# Shaping a minibinder for NP_4416A

The target is NP_4416A, a DNA-binding protein from Halobacteria. Its site combines a largely helical hydrophobic patch with charged edges and an adjoining loop.

Target sequence: MSGEPTDEDLEELRKKKMEQLKEQGGEGQSEAAEAQRQQAEAQKKAILRKTLTDGARKRLNTVQMSKPQFGEKVEQQIVALAQSGRIQGKIDEEKMKELLQEMKPDSQSFDIKRR

Starting binder, with 77 residues: SREGERELIEMLKEKLDAAARSGDGSIDVYREIYILLRLLEAITDDEELRRMVKPLIDRAKRLIREKKARREEEANQ

Co-folded model of the target and the binder:
Amino acid sequence: MSGEPTDEDLEELRKKKMEQLKEQGGEGQSEAAEAQRQQAEAQKKAILRKTLTDGARKRLNTVQMSKPQFGEKVEQQIVALAQSGRIQGKIDEEKMKELLQEMKPDSQSFDIKRR
Amino acid sequence: SREGERELIEMLKEKLDAAARSGDGSIDVYREIYILLRLLEAITDDEELRRMVKPLIDRAKRLIREKKARREEEANQ
Repeated sequence: MSGEPTDEDLEELRKKKMEQLKEQGGEGQSEAAEAQRQQAEAQKKAILRKTLTDGARKRLNTVQMSKPQFGEKVEQQIVALAQSGRIQGKIDEEKMKELLQEMKPDSQSFDIKRR
Repeated sequence: SREGERELIEMLKEKLDAAARSGDGSIDVYREIYILLRLLEAITDDEELRRMVKPLIDRAKRLIREKKARREEEANQ
């Protein structure tokens, strides 16, 4: 099944959105800030590819679509671990599935008071 | 590396101990440590390191539950 999006497919979509935005308004400052954001996103994607197998990344992407706050927090911690320089292994799809299932919030009992 | 992973486990244990001792640890702090421990358990190929991580995971889960229960008890009072 080759119809699932890859990291490269997602990056291509972001590039298309960037090109649409370039044509108008705020080009000077907006372009510089967006270029730095694109670089940061590309670095994050490279880190994720080194730390996760393709299947694990797809599982994380699926969770990010359905539970975006939870998925983003998991992604942030993966990046932090990888950047620590203290790990070398990868998380494969089965391990990612297990850990996401164990950590996913109960929709009603996981509400953190937001104040 | 195994040495790097062991160092990270010890750092996370110290962070968990410090947050629990101070009483200022928010539930978010315990959850971040819990996520990191679960990720490290998934990454490592070393069974000894997994055995080191598991009790810390259990402890982080208990601390999260205790924070939730205390907030619920206060809401009922």

Every structure and binding outcome here comes from computation rather than experiment.

The binder's helix 2 lies across the target's Q77, I78, L81, I91, L99 and M103, while helix 1 meets the target's loop residue R86. Throughout, residues numbered up to 68 belong to the binder, and those from 73 onward to the target. Each candidate is compared with the parent sequence, the best design so far.

## Helix 2 and the hydrophobic patch

Should R to E at position 31 make the binder worse than the parent sequence? No, it is predicted to bind better. R31 has no steady target contact, whereas E31 forms a salt bridge with the target's K73. Placing an acid beside this lysine plausibly explains the gain, and the mutation is carried forward.

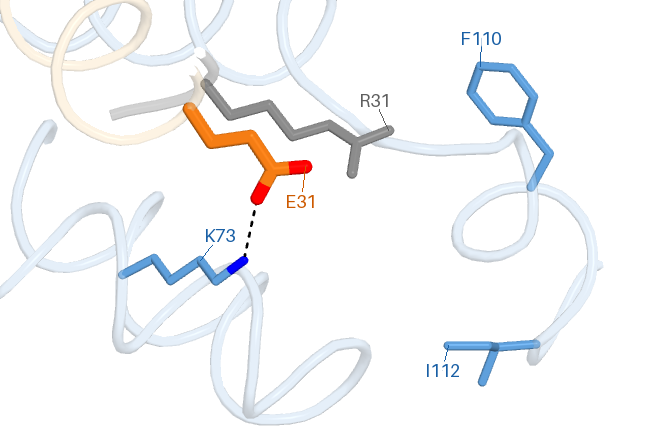
R to E at position 31 near K73, F110 and I112, with the old side chain gray, the new one orange and target residues blue. These views use one predicted model apiece and draw its polar contacts as dashes; the description keeps to bonds found in a majority of the models.

Do Y to M at position 34 and L to N at position 36 improve binding, or are they a liability? They are a large predicted liability. M34 rests on M103 as the tyrosine does. N36 trades packing against Q77 for a hydrogen bond and still touches L81. Short, polar asparagine may cover L81 poorly, but either mutation could be responsible.

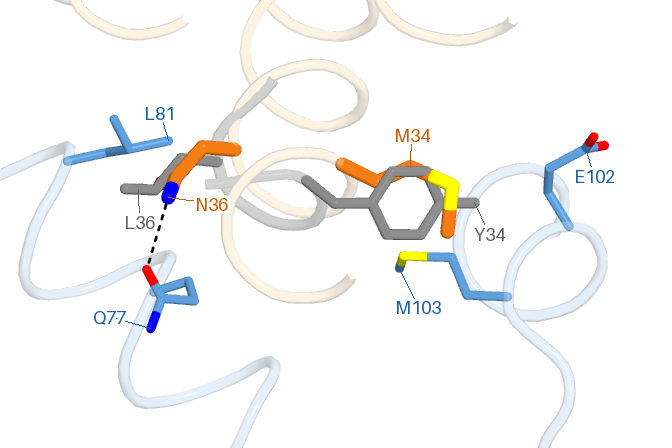
L to N at position 36 and Y to M at position 34, with target Q77, L81, E102 and M103.

Is a candidate with E to N at position 32, Y to G at 34, R to V at 38 and I to L at 43 stronger, weaker or unchanged? It is predicted to be weaker. N32 stays against Q77 and L43 adds contact with K90, but G34 hardly reaches M103 and V38 cannot keep the salt bridge to E102. The binder shifts: K61 pairs with E102, while E5 and E7 lose their bonds to R86. No single mutation can be blamed.

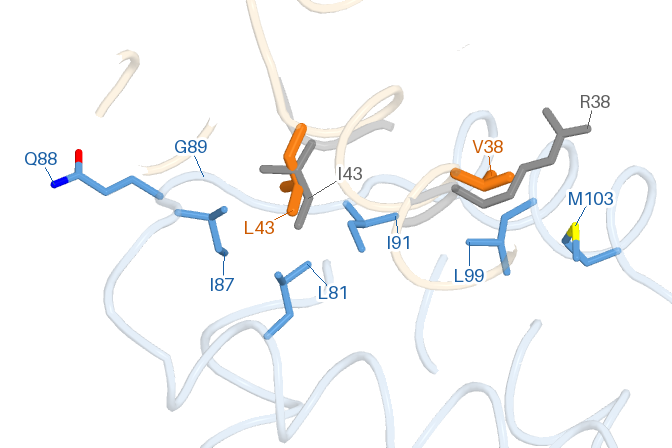
I to L at position 43 and R to V at position 38, with target L81, I87, I91, L99 and M103.

How does I to S at position 43 alter the interaction? The modelled interaction is greatly diminished. Isoleucine nestles against the target's I87, G89 and I91, which serine only grazes. A small polar side chain probably leaves this hydrophobic corner unfilled, despite added packing by R38 and L39.

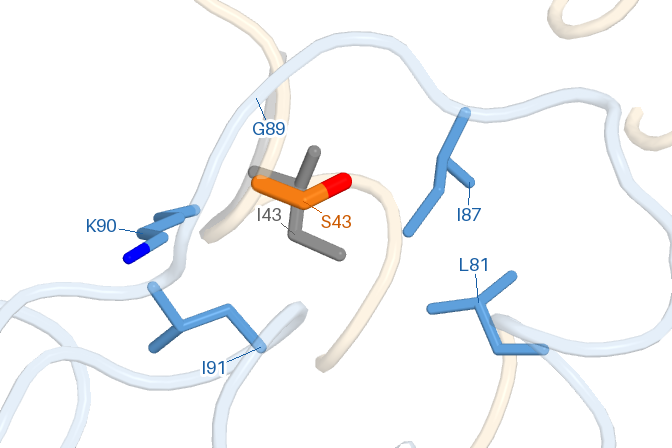
I to S at position 43, with target L81, I87, G89, K90 and I91.

Does E to M at position 32 gain or lose affinity? It loses a great deal of predicted affinity. Both side chains lie against Q77, and Y34 even gains a hydrogen bond to the backbone of E102. The contacts do not explain this loss.

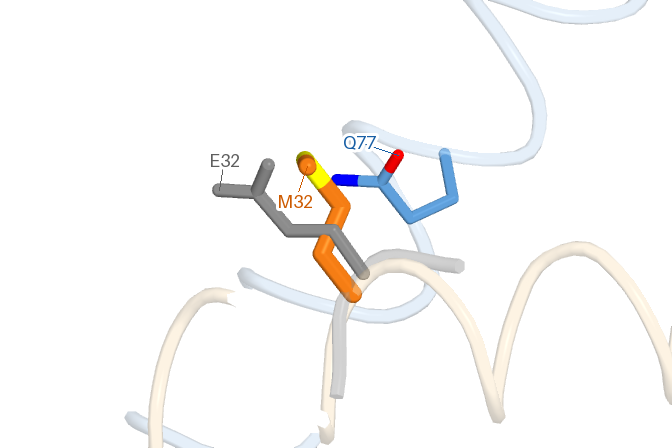
E to M at position 32, with target Q77.

Would E to N at position 32 with Y to A at position 34 bind worse than the parent sequence? No, the pair is expected to bind better. N32 remains against Q77, and A34 gives up most contact with M103. Elsewhere, R38 reaches L99 and K61 forms a salt bridge with E102. Removing the bulky ring may let these neighbours settle closer, although neither mutation is tested alone. Both join the parent sequence.

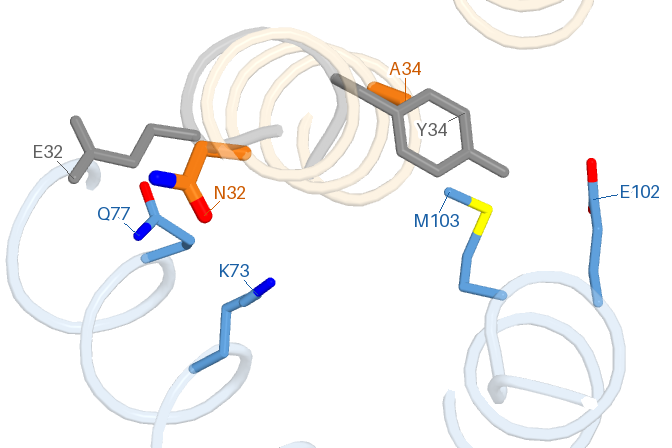
E to N at position 32 and Y to A at position 34, with target K73, Q77, E102 and M103.

## Where helices 1 and 2 meet the target

Do M to E at position 11, L to K at 36, L to I at 39 and A to L at 42 help or hinder? Together they improve predicted binding. E11 makes a salt bridge with R86, which methionine scarcely touches. K36 keeps the packing on Q77 and L81, probably through its long hydrocarbon stem. I39 leaves Q77 and adds L81 and I91 to its contacts with I78 and L99.

L42 still touches K95, though without alanine's backbone hydrogen bond or contact with I91, and N32 now hydrogen-bonds to Q77. The credit cannot be divided, and all four mutations are carried forward.

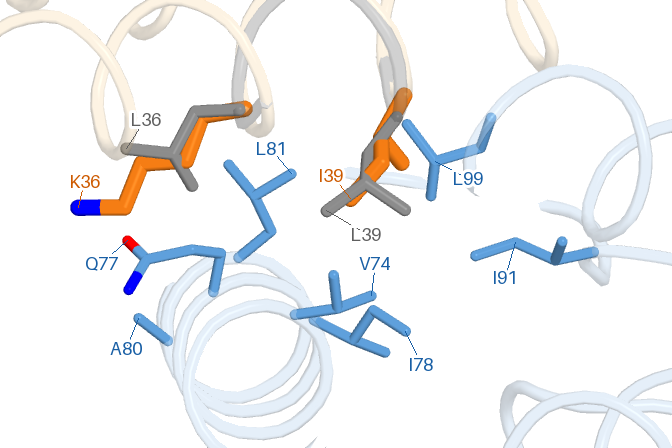
L to I at position 39 and L to K at position 36, with target Q77, I78, L81, I91 and L99.

Does E to K at position 31 give a stronger binder, a weaker one or no change? The prediction is essentially no change. The salt bridge with K73 disappears, but K31 hydrogen-bonds to the backbone of M103 and leans on F110. These and new contacts from N32 and K61 may compensate, so an acid is not the only workable choice. The parent sequence keeps E31.

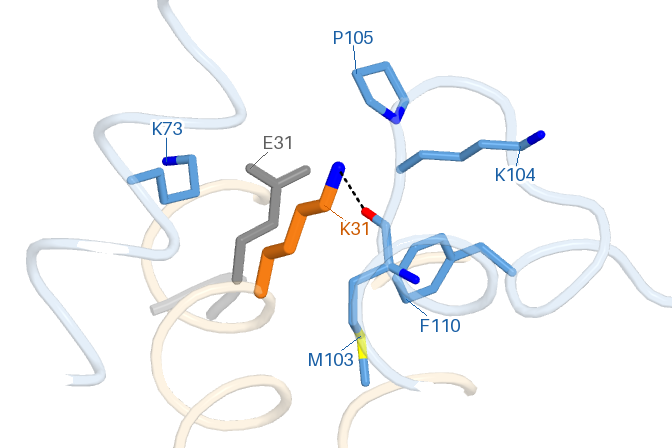
E to K at position 31, with target K73, M103 and F110.

What does K to Q at position 36 do to the interaction? It leaves the computed interaction about the same. Glutamine preserves the packing on Q77 and L81 and adds a hydrogen bond to Q77. Reach may matter more than charge here, and K36 stays.

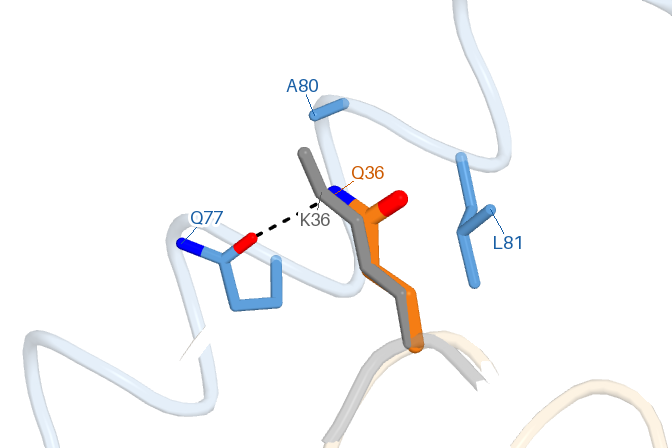
K to Q at position 36, with target Q77, A80 and L81.

Is affinity gained or lost with G to R at position 4 and L to V at position 40? Neither; predicted affinity is roughly conserved. R4 lies against R86, which glycine hardly reaches, while position 40 remains at the fringe of I87. E5 loses its backbone hydrogen bond to R86, and packing around I87 and I91 is reshuffled. The changes may offset one another, and neither mutation is kept.

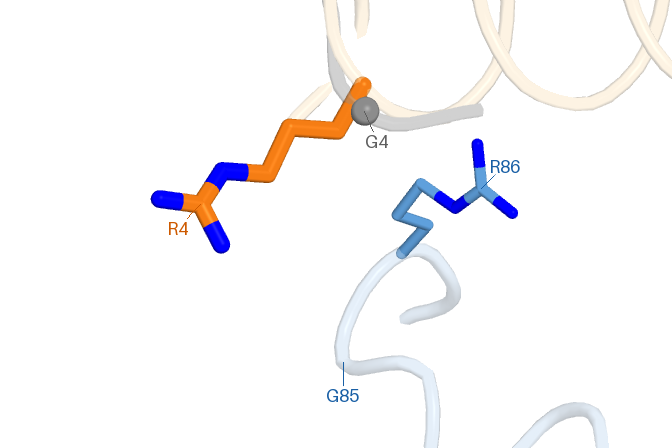
G to R at position 4, with target G85 and R86.

## Beside the target's L81 and R86

Should L to F at position 8 weaken binding? Yes, it is predicted to bind worse than the parent sequence. Both residues pack against L81 and R86, so the contacts offer no clear reason. The rigid ring may simply fit less well.

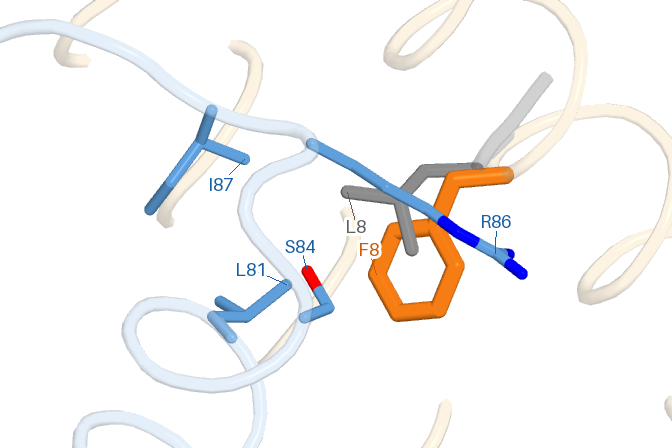
L to F at position 8, with target L81, S84, R86 and I87.

Is L to S at position 8 an improvement or a liability? It is a predicted liability. Serine hydrogen-bonds to R86 but no longer reaches L81. E5 also loses its backbone bond to R86, and I39 moves off I91. The new polar contact apparently cannot replace leucine's packing.

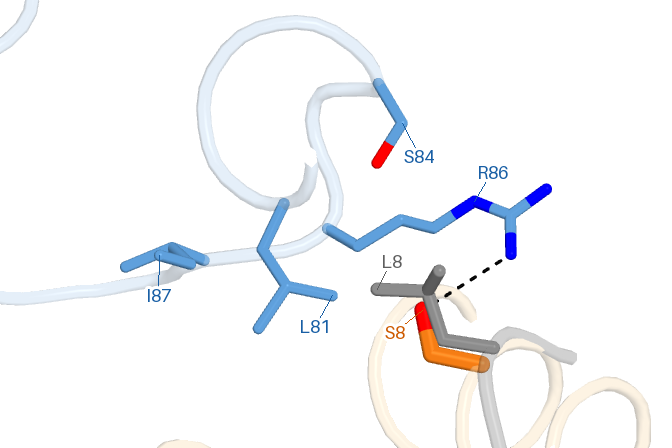
L to S at position 8, with target L81, S84, R86 and I87.

Where does L to R at position 8 with K to R at position 68 belong: stronger, weaker or unchanged? It is much weaker in the prediction. R8 touches L81 and hydrogen-bonds to S84, but brings positive charge close to R86, which loses its bonds to E5 and E11. R68 gives up lysine's salt bridge with D106. Repulsion at R86 is a plausible cause, though this candidate cannot separate the mutations.

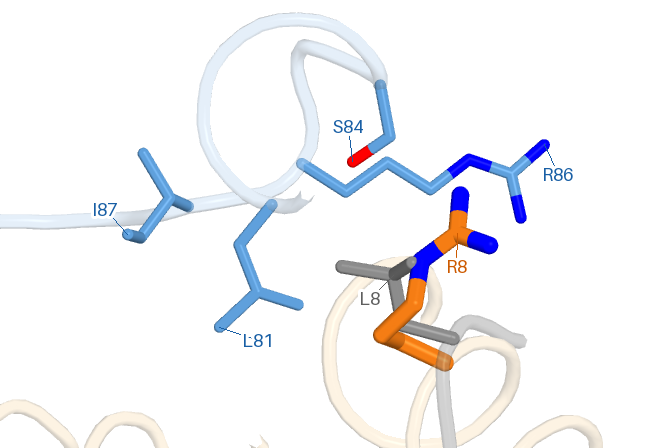
L to R at position 8, with target L81, S84, R86 and I87.

## The charged edges

How do E to K at position 7, D to E at 28, I to L at 35 and K to Y at 61 affect the interaction? It is predicted to be sharply diminished. Position 7 loses its salt bridge with R86, position 28 with K73, and position 61 with E102, where tyrosine offers a hydrogen bond instead. L35 keeps isoleucine's contacts and adds V74, while N32 leaves Q77. The lost charge pairs probably outweigh the added packing.

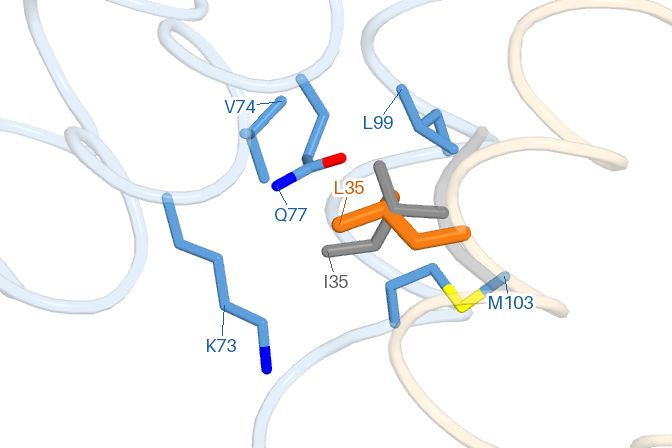
I to L at position 35, with target K73, V74, Q77, L99 and M103.

Does K to R at position 68 alone gain or lose affinity? Neither; expected affinity is about the same, and K68 stays. Arginine drops the salt bridge with D106 and merely brushes I112. That bridge seems dispensable, which points to R8 as the main problem in the earlier pair.

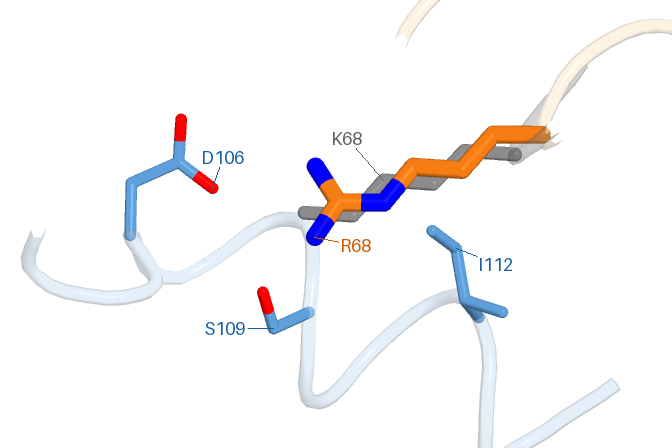
K to R at position 68, with target D106, S109 and I112.

Would E to Y at position 11, D to W at 28, R to Y at 38 and L to N at 42 bind worse than the parent sequence? Yes, far worse by prediction. Y11 loses steady contact with R86, and W28 lies against K73 without a salt bridge. Y38 keeps arginine's packing but not its bridges to E98 and E102, while N42 still touches K95. Aromatic rings seem poor substitutes for these charges, though the individual costs are unknown.

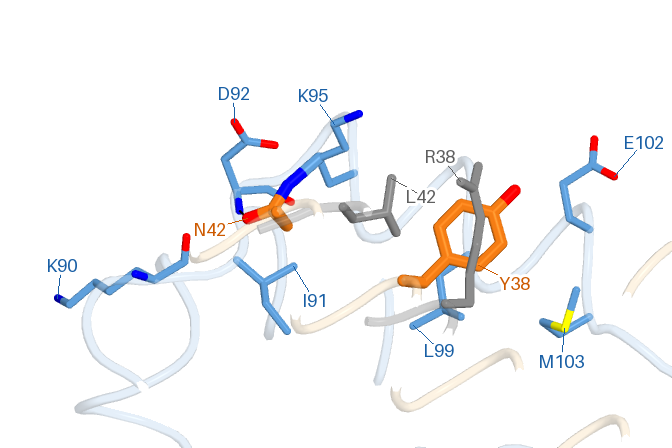
R to Y at position 38 and L to N at position 42, with target K95, L99, E102 and M103.

## What the target asks of a binder

The best design carries E11, E31, N32, A34, K36, I39 and L42. It is predicted to bind far better than the starting binder, with a confidently modelled interface.

Final sequence: SREGERELIEELKEKLDAAARSGDGSIDVYENIAIKLRILELITDDEELRRMVKPLIDRAKRLIREKKARREEEANQ

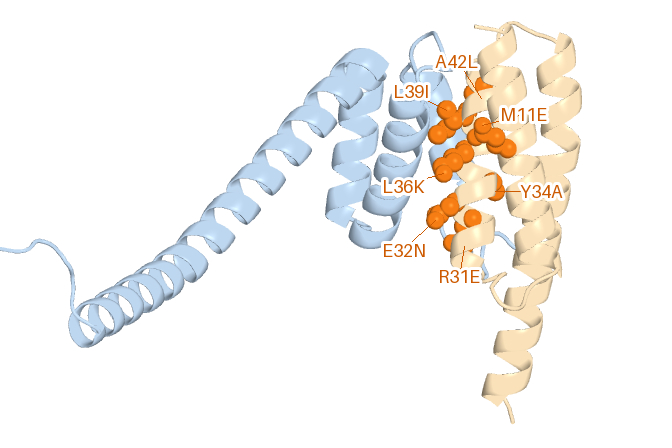
The final complex, with the target pale blue, the binder pale orange and side chains that differ from the start as orange spheres.

The predictions favor an aliphatic centre: binder L8 against the target's L81 and R86, I35 against Q77 and M103, I39 among I78, L81, I91 and L99, and I43 against I87. Near Q77, they favor polar N32 and a long side chain, K or Q, at position 36. Small A34 suffices beside M103, at least alongside N32.

Around this centre, they favor complementary charges: E7 and E11 for R86, D28 and E31 for K73, R38 for E98 and E102, and K61 for E102. Most of this evidence comes from grouped mutations, and positions 31 and 68 each tolerate a replacement.

The predictions argue against F, S or R at position 8, M at position 32, S at position 43, and giving up several edge salt bridges at once in exchange for packing.